Interviewer: Which surface of the target does the binder cover?

Designer: A patch of helices and loops on the bacillithiol system redox-active protein YtxJ from Flavobacteriaceae, mixing hydrophobic, polar and charged side chains. All structures and outcomes here are computed predictions, not laboratory measurements.

Interviewer: The target sequence is: MGLWDKLLGKEHETGREPDKPVFWKPLTERTQLDEIEAASYQQTQVIFKHSVSCGISSMAKRRFEKTAGDLADQIRFHLLVIQHHRDLSNEIATRFQVWHESPQLLVLKDGKVVTHASHWQIEGVALDTYQ

The starting binder, a 77-residue minibinder and our first baseline, is: QFLKYFKEKDEKYEKNPKLQEYREKFNYILNEIYDEIEDYLKKKGLDEEEILEILKKIMYILSYIFFNILDIIDILQ

Folding the sequences together gives this model.
């Protein structure tokens, strides 16, 4: 058994995402974009574009999660993993007319993106004002 | 400038499954390290803004070193 196997020998080796916050709904299919857009007329929708291999994305998501869960009853949160759904990530950019960035937060109300932020600016979005 | 550099490196290595696996493990380890560093800095009395700036600097330094290691591995293949 190698030293690296011991250092990395945690539950992530099973392919399970440990301690993933429950409020994230995986965004994996195009039909979900239609549902999100329609639902945004009744409840604020948030899309987080996440790169699993990007250090900035991992830390931005980690910090976003610290406060976003308090709003899970009022805001619906969707997590898109860019590496797994690149075509869908590109469609979000064309459908809502927002240049793709990674990581990127998009807030949708009434069928449109009302604000977006990327990288370190994600934490500065006052989500409680978009309820 | 660092954002552009990291974005370009992320895109370059995303298409290599072996190097992608190393990148994912690296980020997982770093998140655990950040949790421990953050807890330490909170005990020392730093506020959230001070902690974030320190974690960003640590992340940039470690990620830069890691991408240089990936560059070396990529050349040897």
């Amino acid at each position: 058994m190698g030293l690296w196997d011991k250092l990395l020998g945690k539950e992530h080796e099973t392919g399970r995402e440990p301690d993933k916050p429950v409020f994230w709904k995986p965004l994996t299919e195009r039909t979900q974009l239609d549902e999100i857009e329609a639902a945004s007329y009744q409840q604020t929708q948030v899309i987080f574009k996440h790169s699993v291999s990007c250090g900035i994305s991992s830390m931005a998501k980690r910090r976003f999660e610290k406060t976003a869960g308090d709003l899970a009853d009022q805001i619906r949160f969707h997590l898109l993993v860019i590496q797994h759904h690149r075509d869908l990530s590109n469609e979000i950019a064309t459908r809502f007319q927002v240049w793709h960035e990674s990581p990127q937060l998009l807030v949708l109300k009434d069928g449109k993106v009302v604000t977006h932020a990327s990288h370190w600016q994600i934490e500065g979005v006052a989500l409680d004002t978009y309820q | 400038q660092f954002l552009k550099y990291f974005k370009e490196k992320d895109e370059k290595y995303e298409k290599n499954p072996k190097l992608q696996e190393y990148r994912e493990k690296f980020n997982y380890i770093l998140n655990e390290i950040y949790d421990e560093i953050e807890d330490y800095l909170k005990k020392k009395g730093l506020d959230e803004e001070e902690i974030l700036e320190i974690l960003k600097k640590i992340m940039y330094i470690l990620s830069y070193i890691f991408f240089n290691i990936l560059d070396i591995i990529d050349i040897l293949q």

If it acquires K7E, Q20F and L52F in the first round, which way does binding move?

Designer: Probably nowhere. Binder position 7 swaps a salt bridge with target E101 for a hydrogen bond to H100. F20 trades a hydrogen bond to target S53 for packing on V52, Q83 and H84, while F52 reaches beyond target R63 to M59 and W120. The pose shifts and salt bridges to both R62 and R63 go, so gains and losses may cancel. The baseline stays.

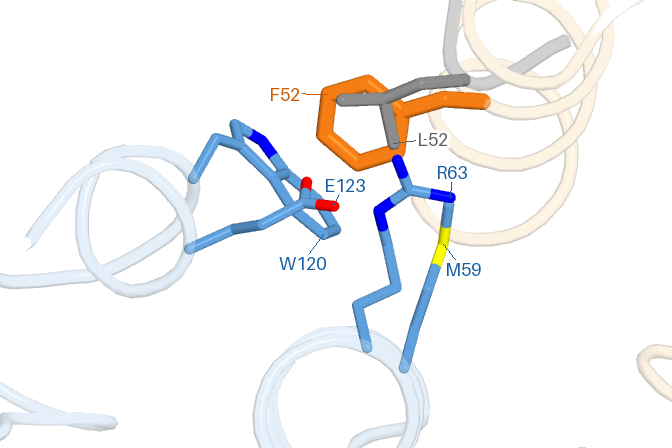
L52F by target M59, R63, W120 and E123, with the old side chain gray, the new orange and target residues blue. Throughout, dashed lines are the polar contacts of just the one model drawn; only those that persist from model to model count as bonds in the text.

Interviewer: Is the E24D version a better binder than the baseline?

Designer: No, it is predicted to be far poorer. E24, in helix 2, rests against target V52 and S53; with aspartate, no reliable complex emerges. The charge is unchanged, so the shorter reach may matter.

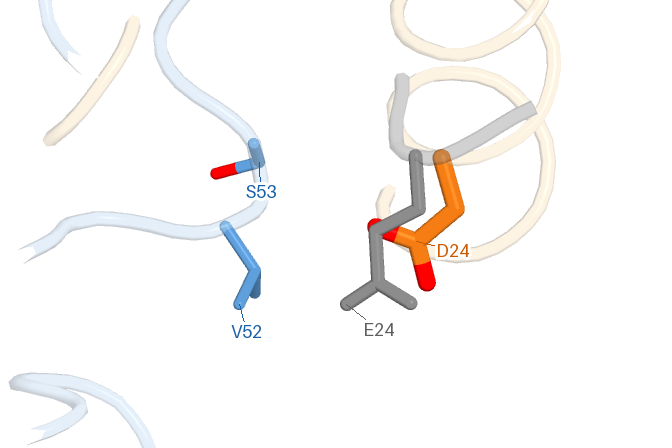
E24D, overlaid on the earlier pose, near target V52 and S53.

Interviewer: Is it correct that E14S outperforms the baseline?

Designer: No, it is predicted to underperform. Serine cannot make this helix 1 glutamate's salt bridge to target R86, and the pose becomes uncertain. This baseline may rely on that pairing.

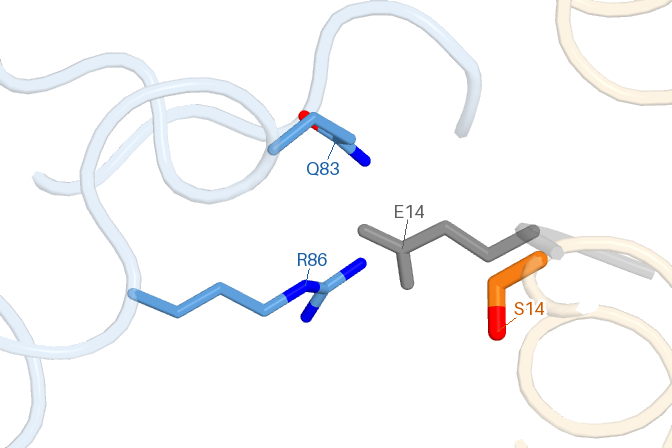
E14S near target Q83 and R86.

Interviewer: Would E24W, N31S and K56W be a gain or a loss?

Designer: A large predicted loss, with no dependable pose. Bulky rings replace E24 at the target's V52–S53 loop and K56 against target W120; N31 only grazes target S58 and R62. Crowding is plausible, but no mutation can be singled out.

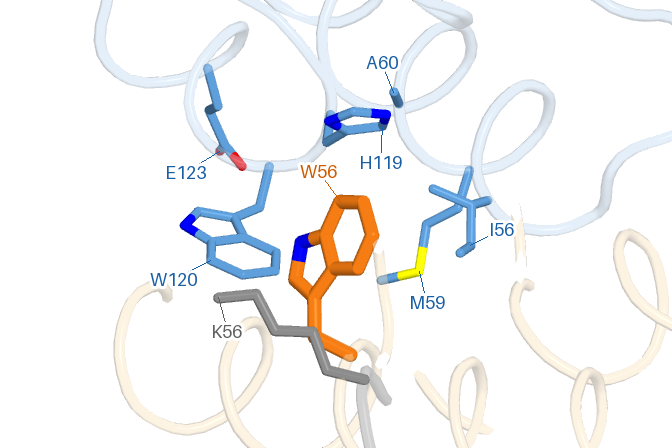
K56W among target I56, M59, H119, W120 and E123.

Interviewer: Might E14S, R23M and M59L together bind more poorly?

Designer: No, they should bind better, and they become the baseline. S14 gives up target R86 but hydrogen-bonds to S53, where M23 keeps arginine's packing without its hydrogen bond. Binder L59, in helix 3, fills the same hydrophobic patch as methionine: target G55, I56, M59 and W120. Since E14S hurts alone, its effect seems to depend on its companions.

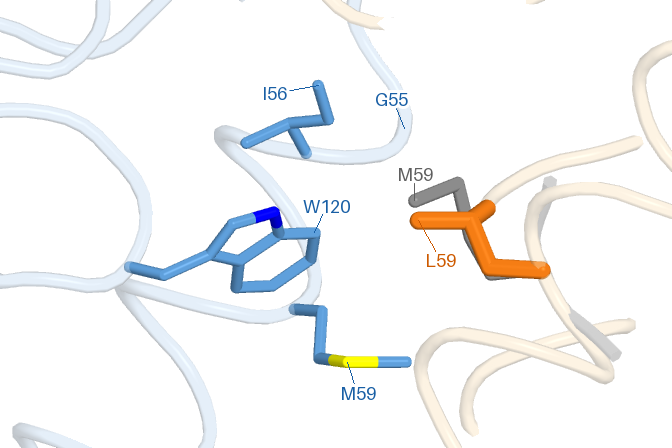
Binder M59L against target G55, I56, M59 and W120.

Interviewer: Suppose we add E32K, L55S and K56A. Where does binding go?

Designer: Sharply downward, most likely, with no trustworthy pose. E32K removes a salt bridge to target K6, while the smaller residues at 55 and 56 offer less to target M59 and W120. Lost packing could explain it, though the effects aren't separated.

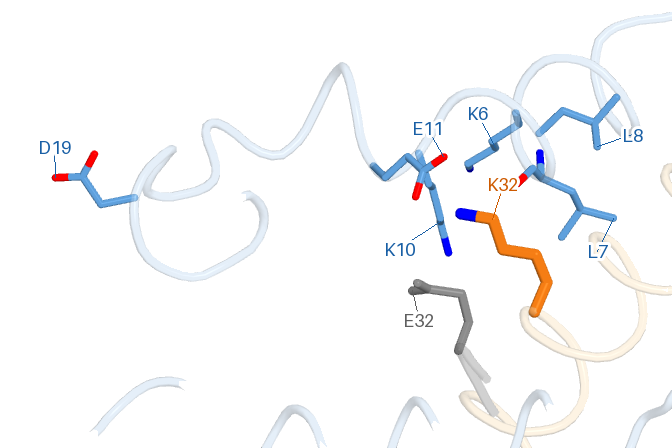
E32K near target K6, L7, L8 and K10.

Interviewer: Does I29K make a better binder?

Designer: Yes, according to the prediction, and it carries forward. I29 in helix 2 touches target L7, whereas lysine finds no lasting partner. Binder K25 and Y28 gain packing on target L8 and R16, so the benefit may be indirect.

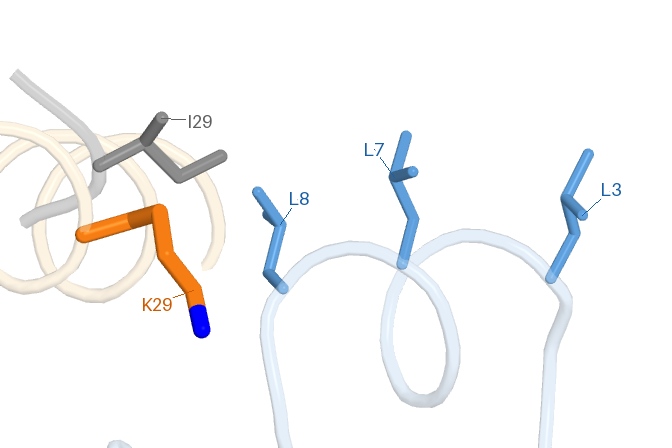
I29K near target L3, L7 and L8.

Interviewer: Can we say E21Y with L55F beats the baseline?

Designer: No, it is expected to fall behind. Y21 gains a contact with target E11, and F55 sits on target M59 as leucine does. Elsewhere, binder N27, Y28 and N31 lose packing while other contacts form, so the cause is unclear.

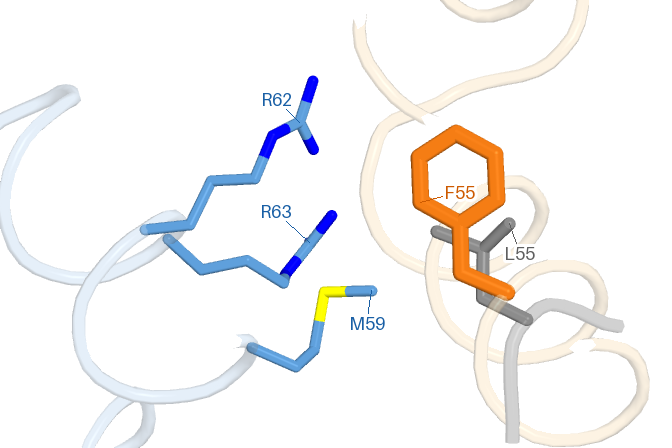
L55F beside target M59, R62 and R63.

Interviewer: Is D35L a gain or a loss?

Designer: A heavy loss in the prediction, which no longer settles on a pose. D35, in helix 2, forms salt bridges with target R62 and K66. Leucine is similar in size but uncharged, suggesting that this basic patch needs an acidic partner here.

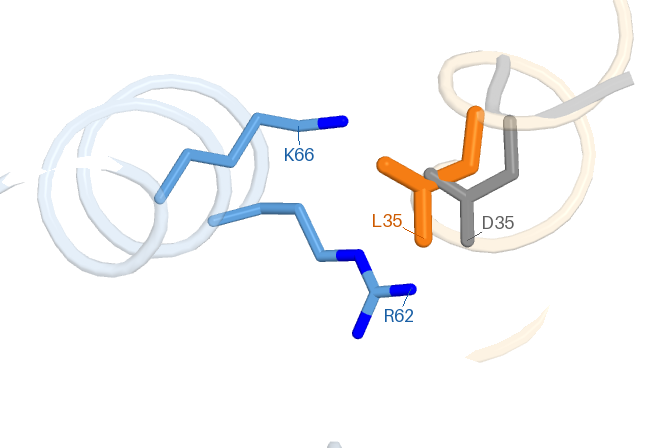
D35L, overlaid on the earlier pose, near target R62 and K66.

Interviewer: Might E48K weaken binding?

Designer: No, binding should be similar, and the baseline stands. This helix 3 position exchanges a salt bridge with target R63 for one with E123. With both charges within reach, either sign apparently finds a partner.

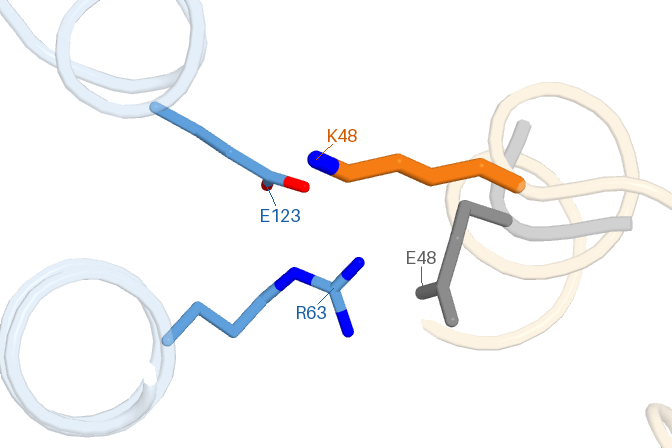
E48K near target R63 and E123.

Interviewer: With F26M, N31H and K56V, which way does binding move?

Designer: Downward, most likely. M26 picks up target L8, H31 stays on R62 and adds a hydrogen bond to S58, and V56 still touches W120. However, binder Y28 leaves target R16, and binder E48 nears the like-charged target E123. Those costs may outweigh the additions.

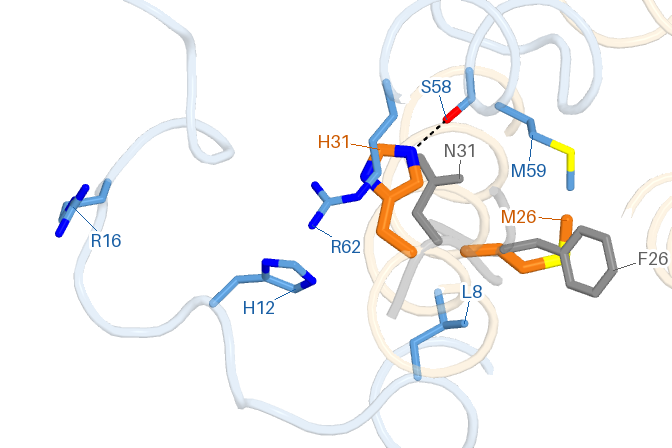
N31H and F26M with target L8, R16, S58 and R62.

Interviewer: Is the version with E49D and L52F the better binder?

Designer: Yes, it is predicted to be, and it becomes the baseline. In helix 3, D49 makes a salt bridge to target R63 that glutamate does not. F52 extends leucine's contact with R63 to target M59, W120 and E123, plausibly because a broad ring covers more surface. Binder N27 also gains hydrogen bonds. L52F is part of the neutral first round too, so it cannot take sole credit.

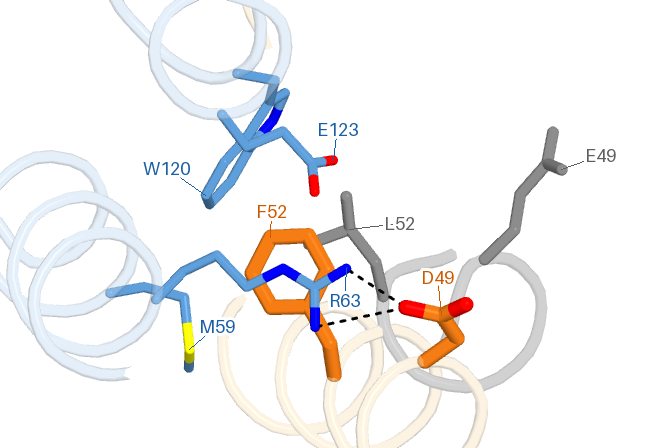
L52F and E49D by target M59, R63, W120 and E123.

Interviewer: Do N27M and E38W outperform that baseline?

Designer: No, they are predicted to do far worse, with no convincing pose. In helix 2, N27 hydrogen-bonds to target S58 and the V52 backbone, and E38 pairs with target R62 and K66. Hydrophobic replacements cannot reproduce those interactions, and either loss could be responsible.

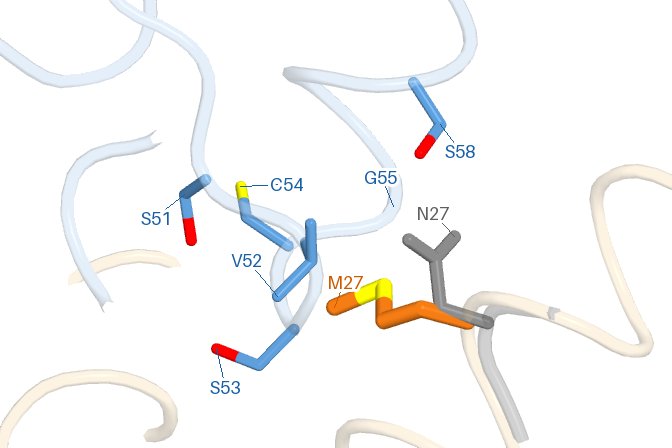
N27M, overlaid on the earlier pose, near target V52, C54 and S58.

Interviewer: Would L3F with E32K be a gain or a loss?

Designer: A predicted gain, and both are kept. F3, in helix 1, retains leucine's contact with target H119 and adds hydrophobic I56. Binder D10 and N27 gain contacts with target C54. Position 32 has no stable target contact before or after, so the ring is the likelier contributor, though it isn't isolated.

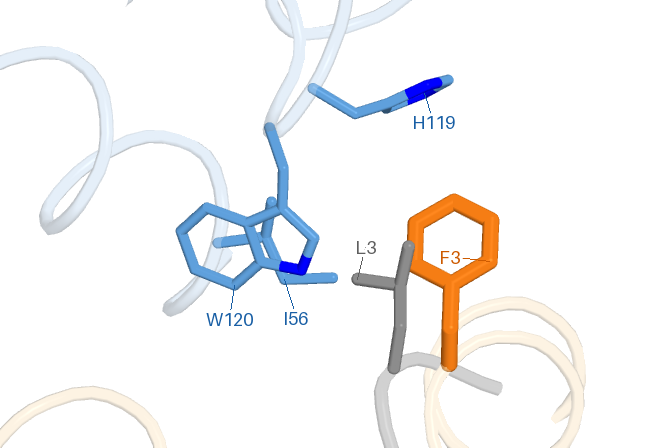
L3F beside target I56, H119 and W120.

Interviewer: Might K7E, Q20F and K32P bind more poorly?

Designer: Yes, poorer binding is expected. E7 keeps lysine's hydrogen bond to the target S102 backbone and adds one to H119. F20 packs on target V52, S53 and Q83, where glutamine makes little contact. P32 stays off the target, but proline may strain helix 2. The pose shifts, and binder F6 and E24 lose packing around target S53 to G55.

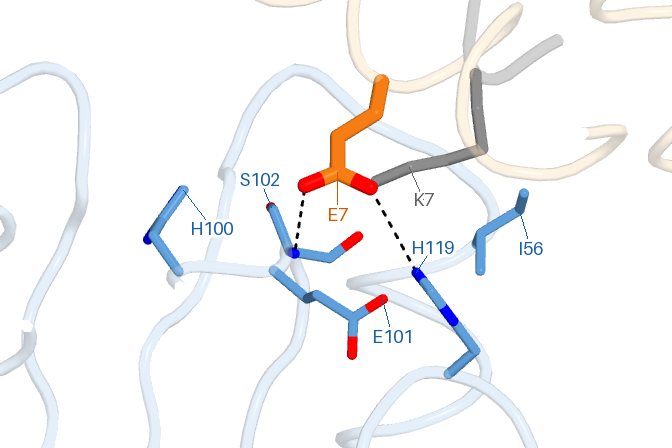
K7E among target I56, H100, E101, S102 and H119.

Interviewer: And if the baseline acquires K7E alone?

Designer: Binding most likely falls steeply. E7 again hydrogen-bonds to target S102 and H119, while binder N27 loses its bond to the target C54 backbone. Repulsion from nearby target E101 is conceivable, but the contacts don't explain so large a drop, and combinations containing K7E suffer less.

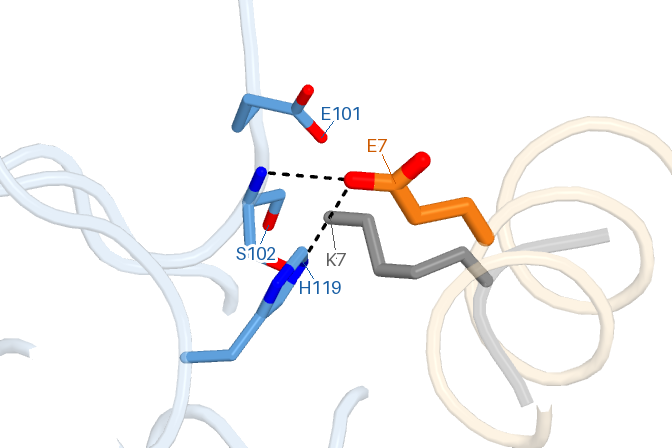
K7E near target E101, S102 and H119, with the old binder overlaid on the new pose.

Interviewer: Which design is best overall?

Designer: The one carrying L3F, E14S, R23M, I29K, E32K, E49D, L52F and M59L. It is predicted to bind far better than the start, with a confidently modelled interface.

Its sequence is: QFFKYFKEKDEKYSKNPKLQEYMEKFNYKLNKIYDEIEDYLKKKGLDEDEIFEILKKILYILSYIFFNILDIIDILQ

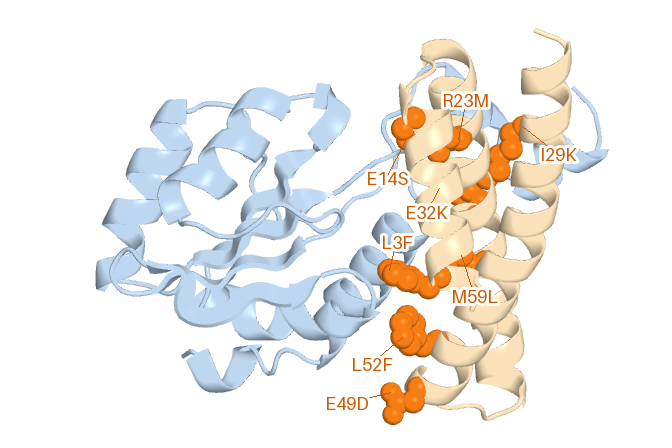
The final complex, with the target pale blue, the binder pale orange and mutated side chains as orange spheres.

Interviewer: What does this target want from a binder?

Designer: The predictions favor hydrophobic cover over target I56, M59, H119 and W120, supplied by binder F3, F6, F52, L55 and L59, with K56 and Y60 against W120. They favor acids at binder 35, 38 and 49, facing target R62, K66 and R63, while 48 accepts either charge. Along the target's V52 to S58 stretch, they favor binder M23 and E24 for packing and N27 for hydrogen bonds. Lysine is preferred at binder 7 and 29.

They disfavor shortening binder E24, removing the charge at 35 and reversing it at 7 alone. Combinations that shrink 55 and 56, put tryptophan at 24 and 56, or make 27 and 38 hydrophobic also fare badly. Extra contacts alone do not ensure better predicted binding.